A lysine stands in a loop at the heart of this site, and the starting antibody surrounds it with backbone hydrogen bonding, nonpolar packing and an opposing charge. The target is a bacterial alkylphosphonate uptake protein, possibly just one domain of it, and the binder is an antibody Fv. All structures here are modeled, so every effect on binding is a prediction rather than a measurement.

Target: MIVKDSNGTALADGDSVLVIKDLKVKGTSVTLKRGTLCKNIRLTDDEELIECNVEKVKGLVLRTEFLKKA

Starting design: VH: QVQLLESGGKLVKPGGSLRLSCAASGFSLRNFGMIWIRQAPGKGLEWISYINARGNYIIYADSLMGRFTISRDNAKNSLYLQMNSLRTEDTAVYYCARISVVAKPDPNGNRDFDHWGQGTLVTVSS VL: DIVMTQSPLSLPVTPGEPASISCRSSQSLLDEAGFNDLEWYLQKPGQSPQLLIYLGSRRDSGVPDRFSGSGSGTDFTLKISRVEAEDAGVYYCMQERSDPPTFGGGTKVEIK

A model of the two together, with the target as the first chain:
């Protein structure tokens, strides 16, 4: 299984990604603006989802279609 | 098919404790943030708590701080709510729900649809 | 906490007629990305709540287009262009601009 960003670039554990769209984490007050850096990603068992860290929020799961490798 | 099933609701005396479970099937719980919401009989909805996919970012409603603990066991595909020092006003149907991250603009809408369980009734009465 | 106030509390509607439900918040729900952090839910009799509208105006998957959400800031409206019998239930708005998220008190839509 190869996990790819929105541009088809391969992603790996520990990579950093940039958010390419404004995102709302529903159920919380958390909003990520386009251009936010998400650090230290972890691949999931779903090729369309990765886990990452944002400044104030750890362990967010985001769709790779909203991300590009930094 | 995505399913969430709450269990563990029962009659408990004031001051007691109870642990609710929420079993997920048809999807991997580890990929989603989860919430608990409750509804007292004949009343409106009340948000209780959120836990992120990893289990290391948690939010509680202020009125419940210190009495309830949300947790998850991703290996068992399950979400939990530990309720302590129960009061009669905690009587409610308790729902778990998975929630998603959404984008703007996103012409395809919410692809990771929210899904709610059927609820489990907790009654706190002497 | 942000207080959410719905009106009316009860709304009897004749099938085929429009319905309009108001939700007002004690603080602006516009976030730093320009989202209105407001959702609408329907709870049909005997069922768990279901999401209708998120981000103030976006319909959830599978929600009929007779449902529309509008408004911004503190003043929001859910409209049903032509009410059907299956639309009966209690409608709730919910904010998620500030933690904890909070619900409005609900609007019961009854079919006459």
């Amino acid at each position: 299984m190869i996990v790819k960003d929105s541009n088809g670039t391969a992603l790996a554990d520990g990579d950093s990604v940039l958010v390419i769209k404004d995102l709302k984490v529903k159920g919380t007050s958390v909003t990520l603006k386009r251009g936010t850096l998400c650090k230290n990603i972890r691949l999931t068992d779903d090729e369309e989802l990765i886990e990452c860290n944002v400044e104030k929020v750890k362990g967010l799961v985001l769709r790779t279609e909203f991300l590009k490798k930094a | 098919q995505v399913q969430l099933l709450e269990s563990g609701g029962k009659l408990v005396k004031p001051g007691g404790s109870l642990r609710l479970s929420c079993a997920a099937s048809g999807f991997s719980l580890r990929n989603f943030g989860m919430i608990w919401i409750r509804q007292a009989p004949g009343k409106g909805l009340e948000w209780i708590s959120y836990i992120n996919a990893r289990g290391n970012y948690i939010i509680y409603a202020d009125s419940l701080m210190g009495r309830f603990t949300i947790s998850r066991d991703n290996a068992k595909n399950s979400l939990y709510l530990q309720m302590n020092s129960l009061r009669t006003e905690d009587t409610a149907v308790y729902y778990c729900a998975r929630i998603s991250v959404v984008a703007k603009p996103d012409p395809n809408g919410n692809r990771d649809f929210d899904h709610w369980g059927q609820g489990t009734l907790v009654t706190v009465s002497s | 906490d942000i207080v959410m106030t719905q009106s009316p509390l009860s709304l009897p509607v004749t099938p085929g007629e429009p319905a309009s439900i108001s939700c007002r918040s004690s603080q602006s729900l516009l976030d730093e990305a320009g989202f209105n952090d407001l959702e609408w839910y329907l709870q049909k009799p005997g069922q768990s709540p279901q999401l209708l509208i998120y981000l103030g105006s976006r319909r959830d998957s599978g929600v009929p287009d007779r449902f529309s959400g509008s408004g911004s800031g503190t003043d929001f409206t859910l409209k049903i262009s032509r009410v059907e019998a299956e639309d009966a239930g209690v409608y709730y708005c919910m904010q998620e601009r500030s933690d904890p998220p909070t619900f409005g008190g609900g609007t019961k839509v009854e079919i006459k």

Numbering runs sequentially along each chain, with no antibody scheme. Binder residues are marked heavy or light, and all others belong to the target, including that lysine, K26. Each variant builds on the current lead, initially the starting design.

## Heavy V102I/light D99N

Q: Does heavy V102I/light D99N do anything to binding?

A: Yes, it is predicted to weaken it. In CDR-H3, heavy I102 keeps valine's backbone pairing with K24 and its packing against K24 and K26. In CDR-L3, light N99 still hydrogen-bonds to S29. Elsewhere, light D31 lets go of T31 and light E32 of K33, though neither swap can be singled out as the cause.

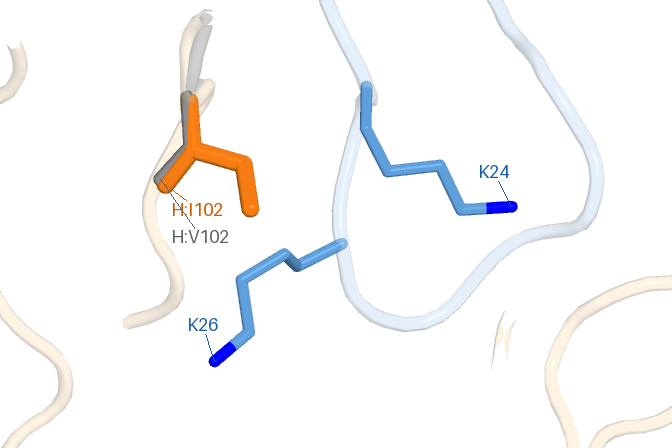
Heavy V102I beside K24 and K26, with the old side chain gray, the new one orange and target residues blue. Dashes in these pictures mark polar contacts in a single prediction; a bond that most other predictions lack is treated as absent in the text.

## Heavy S100V/light A33I/light D37L

Q: After heavy S100V/light A33I/light D37L, does the antibody bind more or less avidly?

A: Much less avidly, the prediction suggests, and no reliable pose emerges. In the lead, heavy S100 pairs its backbone with K26, while in CDR-L1 light A33 rests against D22 and light D37 forms a salt bridge with K24. Leucine cannot balance that lysine's charge, a plausible cost, but all three swaps are suspects.

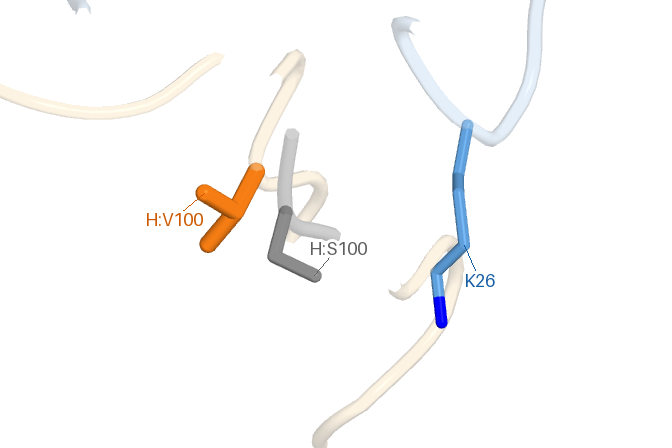
Heavy S100V near K26, with the variant overlaid on the earlier pose.

## Light D99L

Q: Does the light D99L variant bind less well than the current lead?

A: Yes, less well in the model. Aspartate hydrogen-bonds to both the side chain and backbone of S29. Leucine's side chain can do neither and leans on T28 instead, apparently a poor trade on this polar loop.

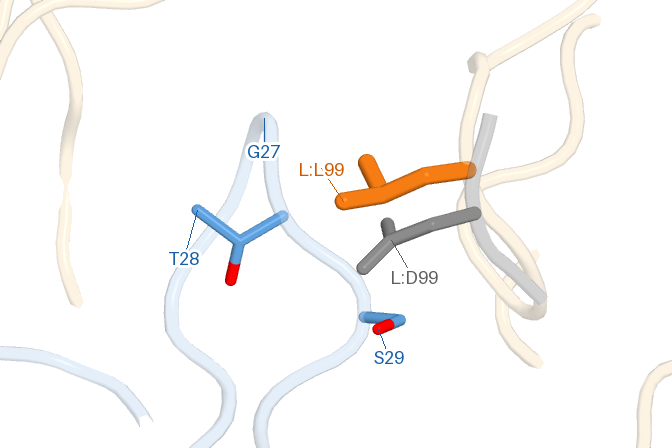
Light D99L with G27, T28 and S29.

## Heavy A103P

Q: How does heavy A103P affect the thermodynamic favorability of binding?

A: The predicted favorability goes up, making this the current lead. Proline packs against K21 and F66, just as alanine does. Next door, heavy K104 gains packing on D22 and K24 and a hydrogen bond to T31, while light D31 and light A33 lose contacts. Proline restricts the backbone, so it may hold CDR-H3 in a shape that suits the target.

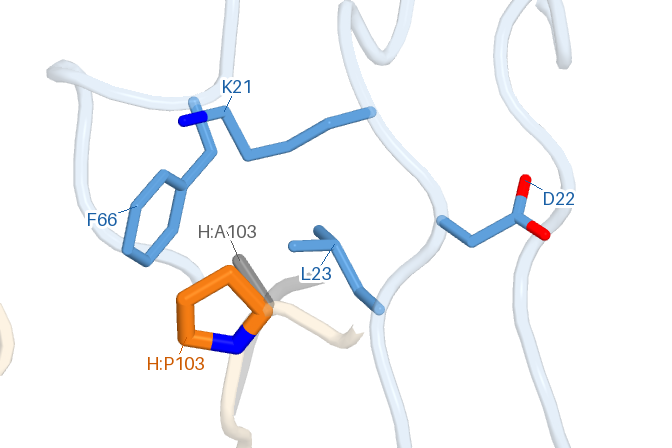
Heavy A103P among K21, D22, L23 and F66.

## Heavy S100G

Q: How should heavy S100G rank against the current lead for binding?

A: Far below it, by prediction. Glycine keeps the backbone hydrogen bond with K26, so the contacts don't explain the drop. Removing the side chain may leave CDR-H3 too flexible.

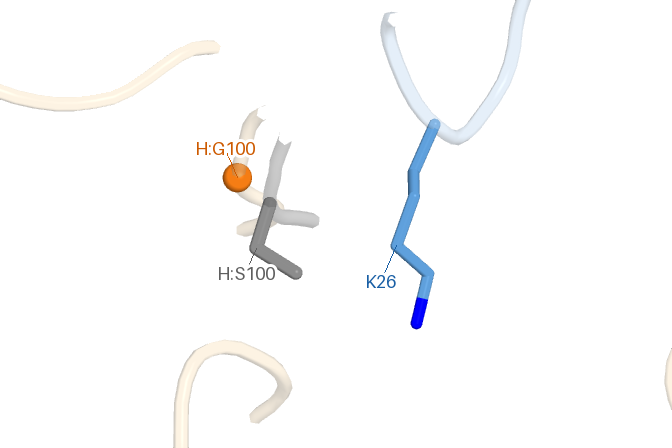
Heavy S100G next to K26.

## Light D99N

Q: What would you expect from light D99N alone?

A: Expect weaker binding, probably. Asparagine retains the hydrogen bonds to S29, losing only some packing there. Since both leucine and asparagine fall short, aspartate's negative charge may matter, perhaps by strengthening those bonds or complementing this lysine-rich face.

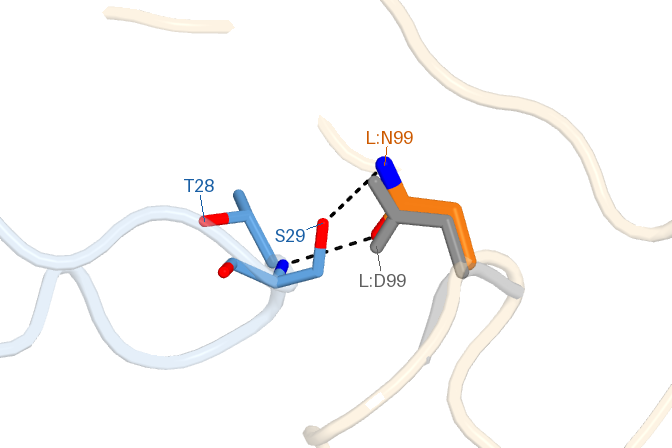
Light D99N beside T28 and S29.

## Heavy N31Y/heavy D106W/light D99N

Q: Does heavy N31Y/heavy D106W/light D99N change binding at all?

A: Yes, it is predicted to weaken it greatly, with no trustworthy pose. In the lead, heavy N31 in CDR-H1 touches L49, heavy D106 in CDR-H3 forms a salt bridge with K21, and light D99 holds S29. Removing two negative charges could hurt, and light D99N already scores as a loss alone, but the heavy swaps cannot be judged separately.

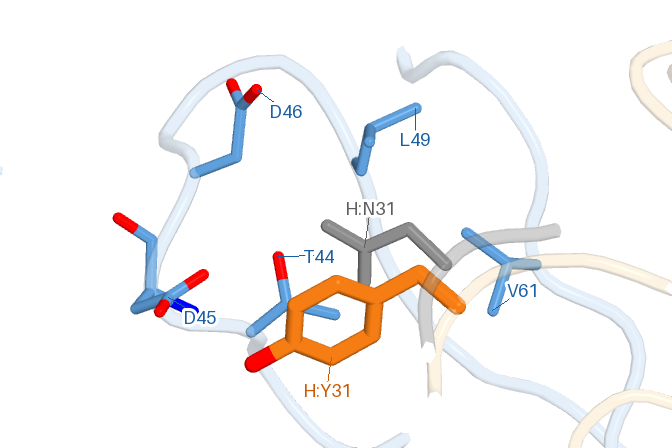
Heavy N31Y near T44, D45, D46, L49 and V61, with the variant overlaid on the earlier pose.

## Heavy G109Y

Q: With heavy G109Y, is binding more or less avid?

A: Less avid, the model suggests. This CDR-H3 glycine has no lasting contact with the target. Tyrosine reaches F66, but heavy K104 loses its hydrogen bond to T31. The loop may need glycine's backbone freedom more than an extra aromatic contact.

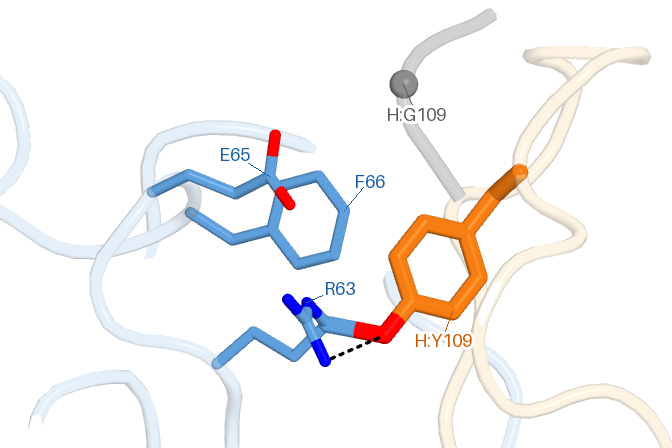
Heavy G109Y near R63, E65 and F66, with the old binder overlaid on the new pose.

## Heavy N52H

Q: Does heavy N52H bind less well than the current lead?

A: Yes, far less well, as computed. In CDR-H2, asparagine hydrogen-bonds to the backbone of K58. Histidine loses that bond and only grazes the stretch from V57 to L60. Its ring is probably too bulky to meet the backbone at a useful angle.

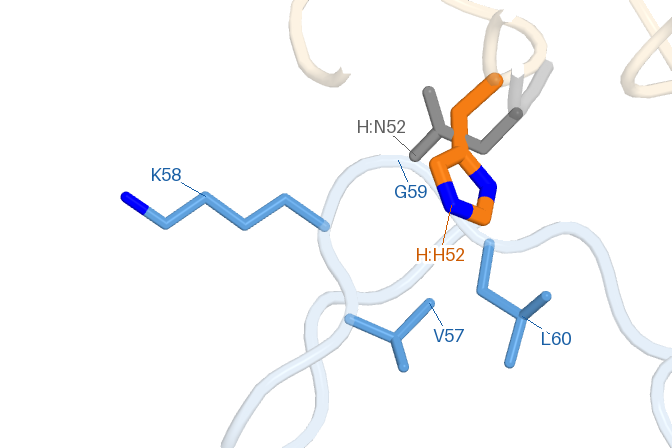
Heavy N52H alongside V57, K58, G59 and L60.

## Heavy Y57E/light P101L

Q: What does heavy Y57E/light P101L do to the favorability of binding?

A: It falls sharply in the prediction. Heavy Y57 in CDR-H2 lies against V30 and V57, whereas glutamate leaves both for K58. In CDR-L3, leucine packs against G27 and T28, which proline only brushes. The framework residue heavy W47 also loses its hydrogen bond to G27. Uncovering the valines is a plausible cost, though the swaps are not separated here.

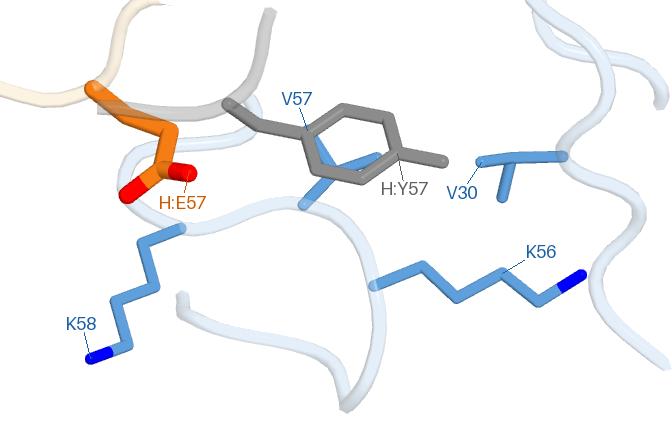
Heavy Y57E with V30, K56, V57 and K58.

## Heavy N31Y/N52S/V101I

Q: Where does heavy N31Y/N52S/V101I rank against the current lead?

A: Above it in predicted binding, so all three swaps carry forward. Heavy Y31 spreads across T44, D46, L49 and V61, where asparagine reaches only L49. Heavy S52 keeps the bond to K58's backbone and nestles against G59, while heavy A53 and heavy R54 gain backbone hydrogen bonds with G59. A smaller side chain may let CDR-H2 settle closer.

In CDR-H3, heavy I101 covers the same hydrophobic patch as valine: L23, V25 and L62. The credit belongs to the group, but heavy N31Y is evidently compatible with a good pose.

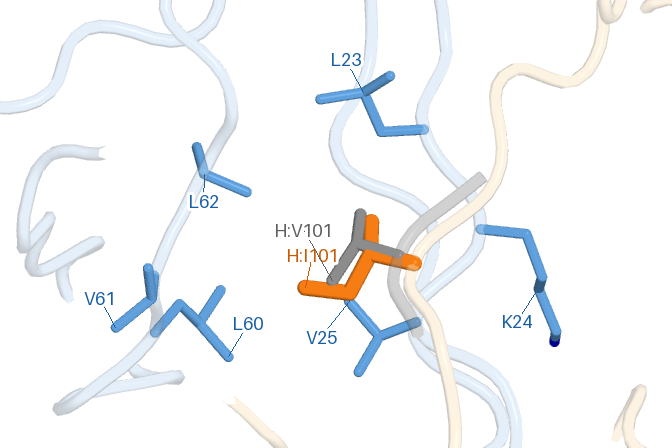
Heavy V101I among L23, K24, V25, L60, V61 and L62.

## Heavy K104Y

Q: What should we expect if heavy K104Y is tested against the target?

A: Weaker binding is the prediction. Tyrosine preserves the backbone pairing with D22 but gives up lysine's packing on K24 and T31 and its hydrogen bond to T31. A slender, flexible side chain with a polar tip seems to fit here better than a rigid ring.

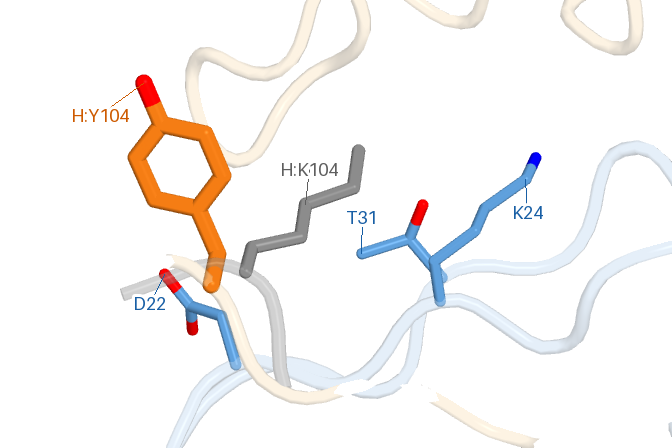
Heavy K104Y beside D22, K24 and T31.

## Heavy N56H/light P101L

Q: Does heavy N56H/light P101L have any effect on binding?

A: Yes, it is predicted to strengthen it, and the pair joins the current lead. In CDR-H2, histidine lies against K58 and G59 as asparagine does. Light L101 covers G27, T28 and S29, and heavy Y50 gains packing on G27, although light D99 loses part of its hold on S29.

Fuller coverage of this loop may drive the gain, but neither swap is isolated. Light P101L's presence here also makes heavy Y57E the likelier culprit in their earlier pairing.

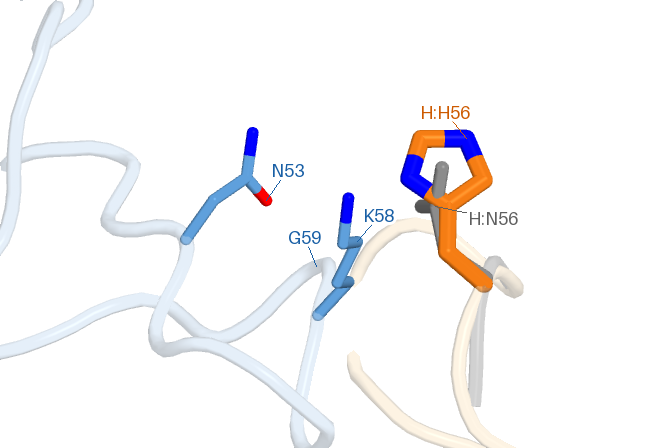
Heavy N56H near N53, K58 and G59.

## Heavy Y57D/I101V/D106Y

Q: After heavy Y57D/I101V/D106Y, is the target bound more or less avidly?

A: Far less avidly, it seems, as the model finds no dependable pose. In the lead, heavy Y57 packs on V30, K56 and V57, heavy I101 on V25 and L62, and the backbone of heavy D106 hydrogen-bonds to K21. Valine at heavy 101 serves in earlier leads, so suspicion falls mainly on the other swaps, both of which echo earlier setbacks.

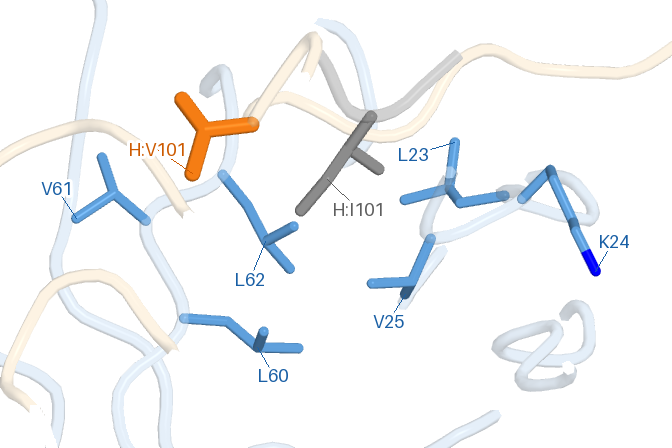
Heavy I101V among L23, V25, L60 and L62, with the variant overlaid on the earlier pose.

## Heavy H56T/light L101R

Q: Does heavy H56T/light L101R bind less well than the current lead?

A: Yes, much less well by prediction. Threonine adds hydrogen bonds to the backbone of K58 and G59 but stops packing on G59. Arginine touches only G27, abandoning T28 and S29, and heavy W47 loses its bond to G27. A long, positive side chain may sit badly near K26, though either swap could be responsible.

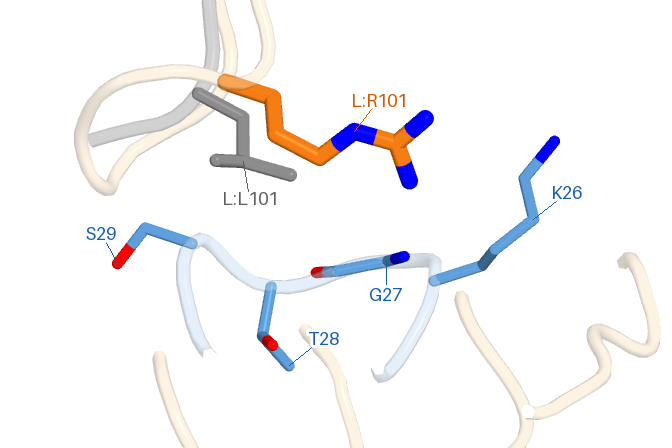
Light L101R beside K26, G27, T28 and S29.

## What this target wants

The best design overall carries heavy N31Y/N52S/N56H/V101I/A103P and light P101L. It is predicted to bind far better than the start, with a confidently modeled interface.

Final design: VH: QVQLLESGGKLVKPGGSLRLSCAASGFSLRYFGMIWIRQAPGKGLEWISYISARGHYIIYADSLMGRFTISRDNAKNSLYLQMNSLRTEDTAVYYCARISIVPKPDPNGNRDFDHWGQGTLVTVSS VL: DIVMTQSPLSLPVTPGEPASISCRSSQSLLDEAGFNDLEWYLQKPGQSPQLLIYLGSRRDSGVPDRFSGSGSGTDFTLKISRVEAEDAGVYYCMQERSDPLTFGGGTKVEIK

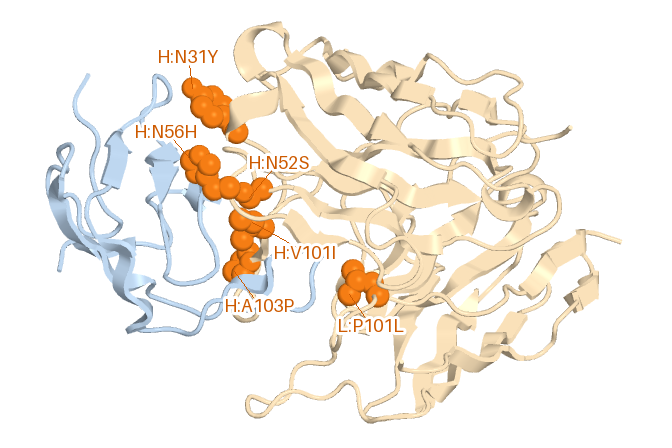
The final complex, with the target pale blue, the binder pale orange and side chains that differ from the start as orange spheres.

The predictions favor a CDR-H3 that pairs its backbone with D22 and K24 and places a branched hydrophobic residue, heavy 101, on V25 and L62. Single swaps support serine at heavy 100, proline at heavy 103, lysine at heavy 104 and glycine at heavy 109.

The target's basic residues meet acids: light D37 at K24, heavy D114 and light E39 at K26, light E32 at K33 and heavy D112 at R63. At light 99, aspartate is preferred for holding S29.

Along K58 and G59, the models favor a small polar residue at heavy 52. With evidence only from combined swaps, they also favor tyrosines at heavy 31 and heavy 57, histidine at heavy 56 and leucine at light 101.

They argue against bulky rings at heavy 52, 104 and 109, glycine at heavy 100 and neutralizing light 99. More tentatively, avoid acids at heavy 57, aromatics at heavy 106 and arginine at light 101.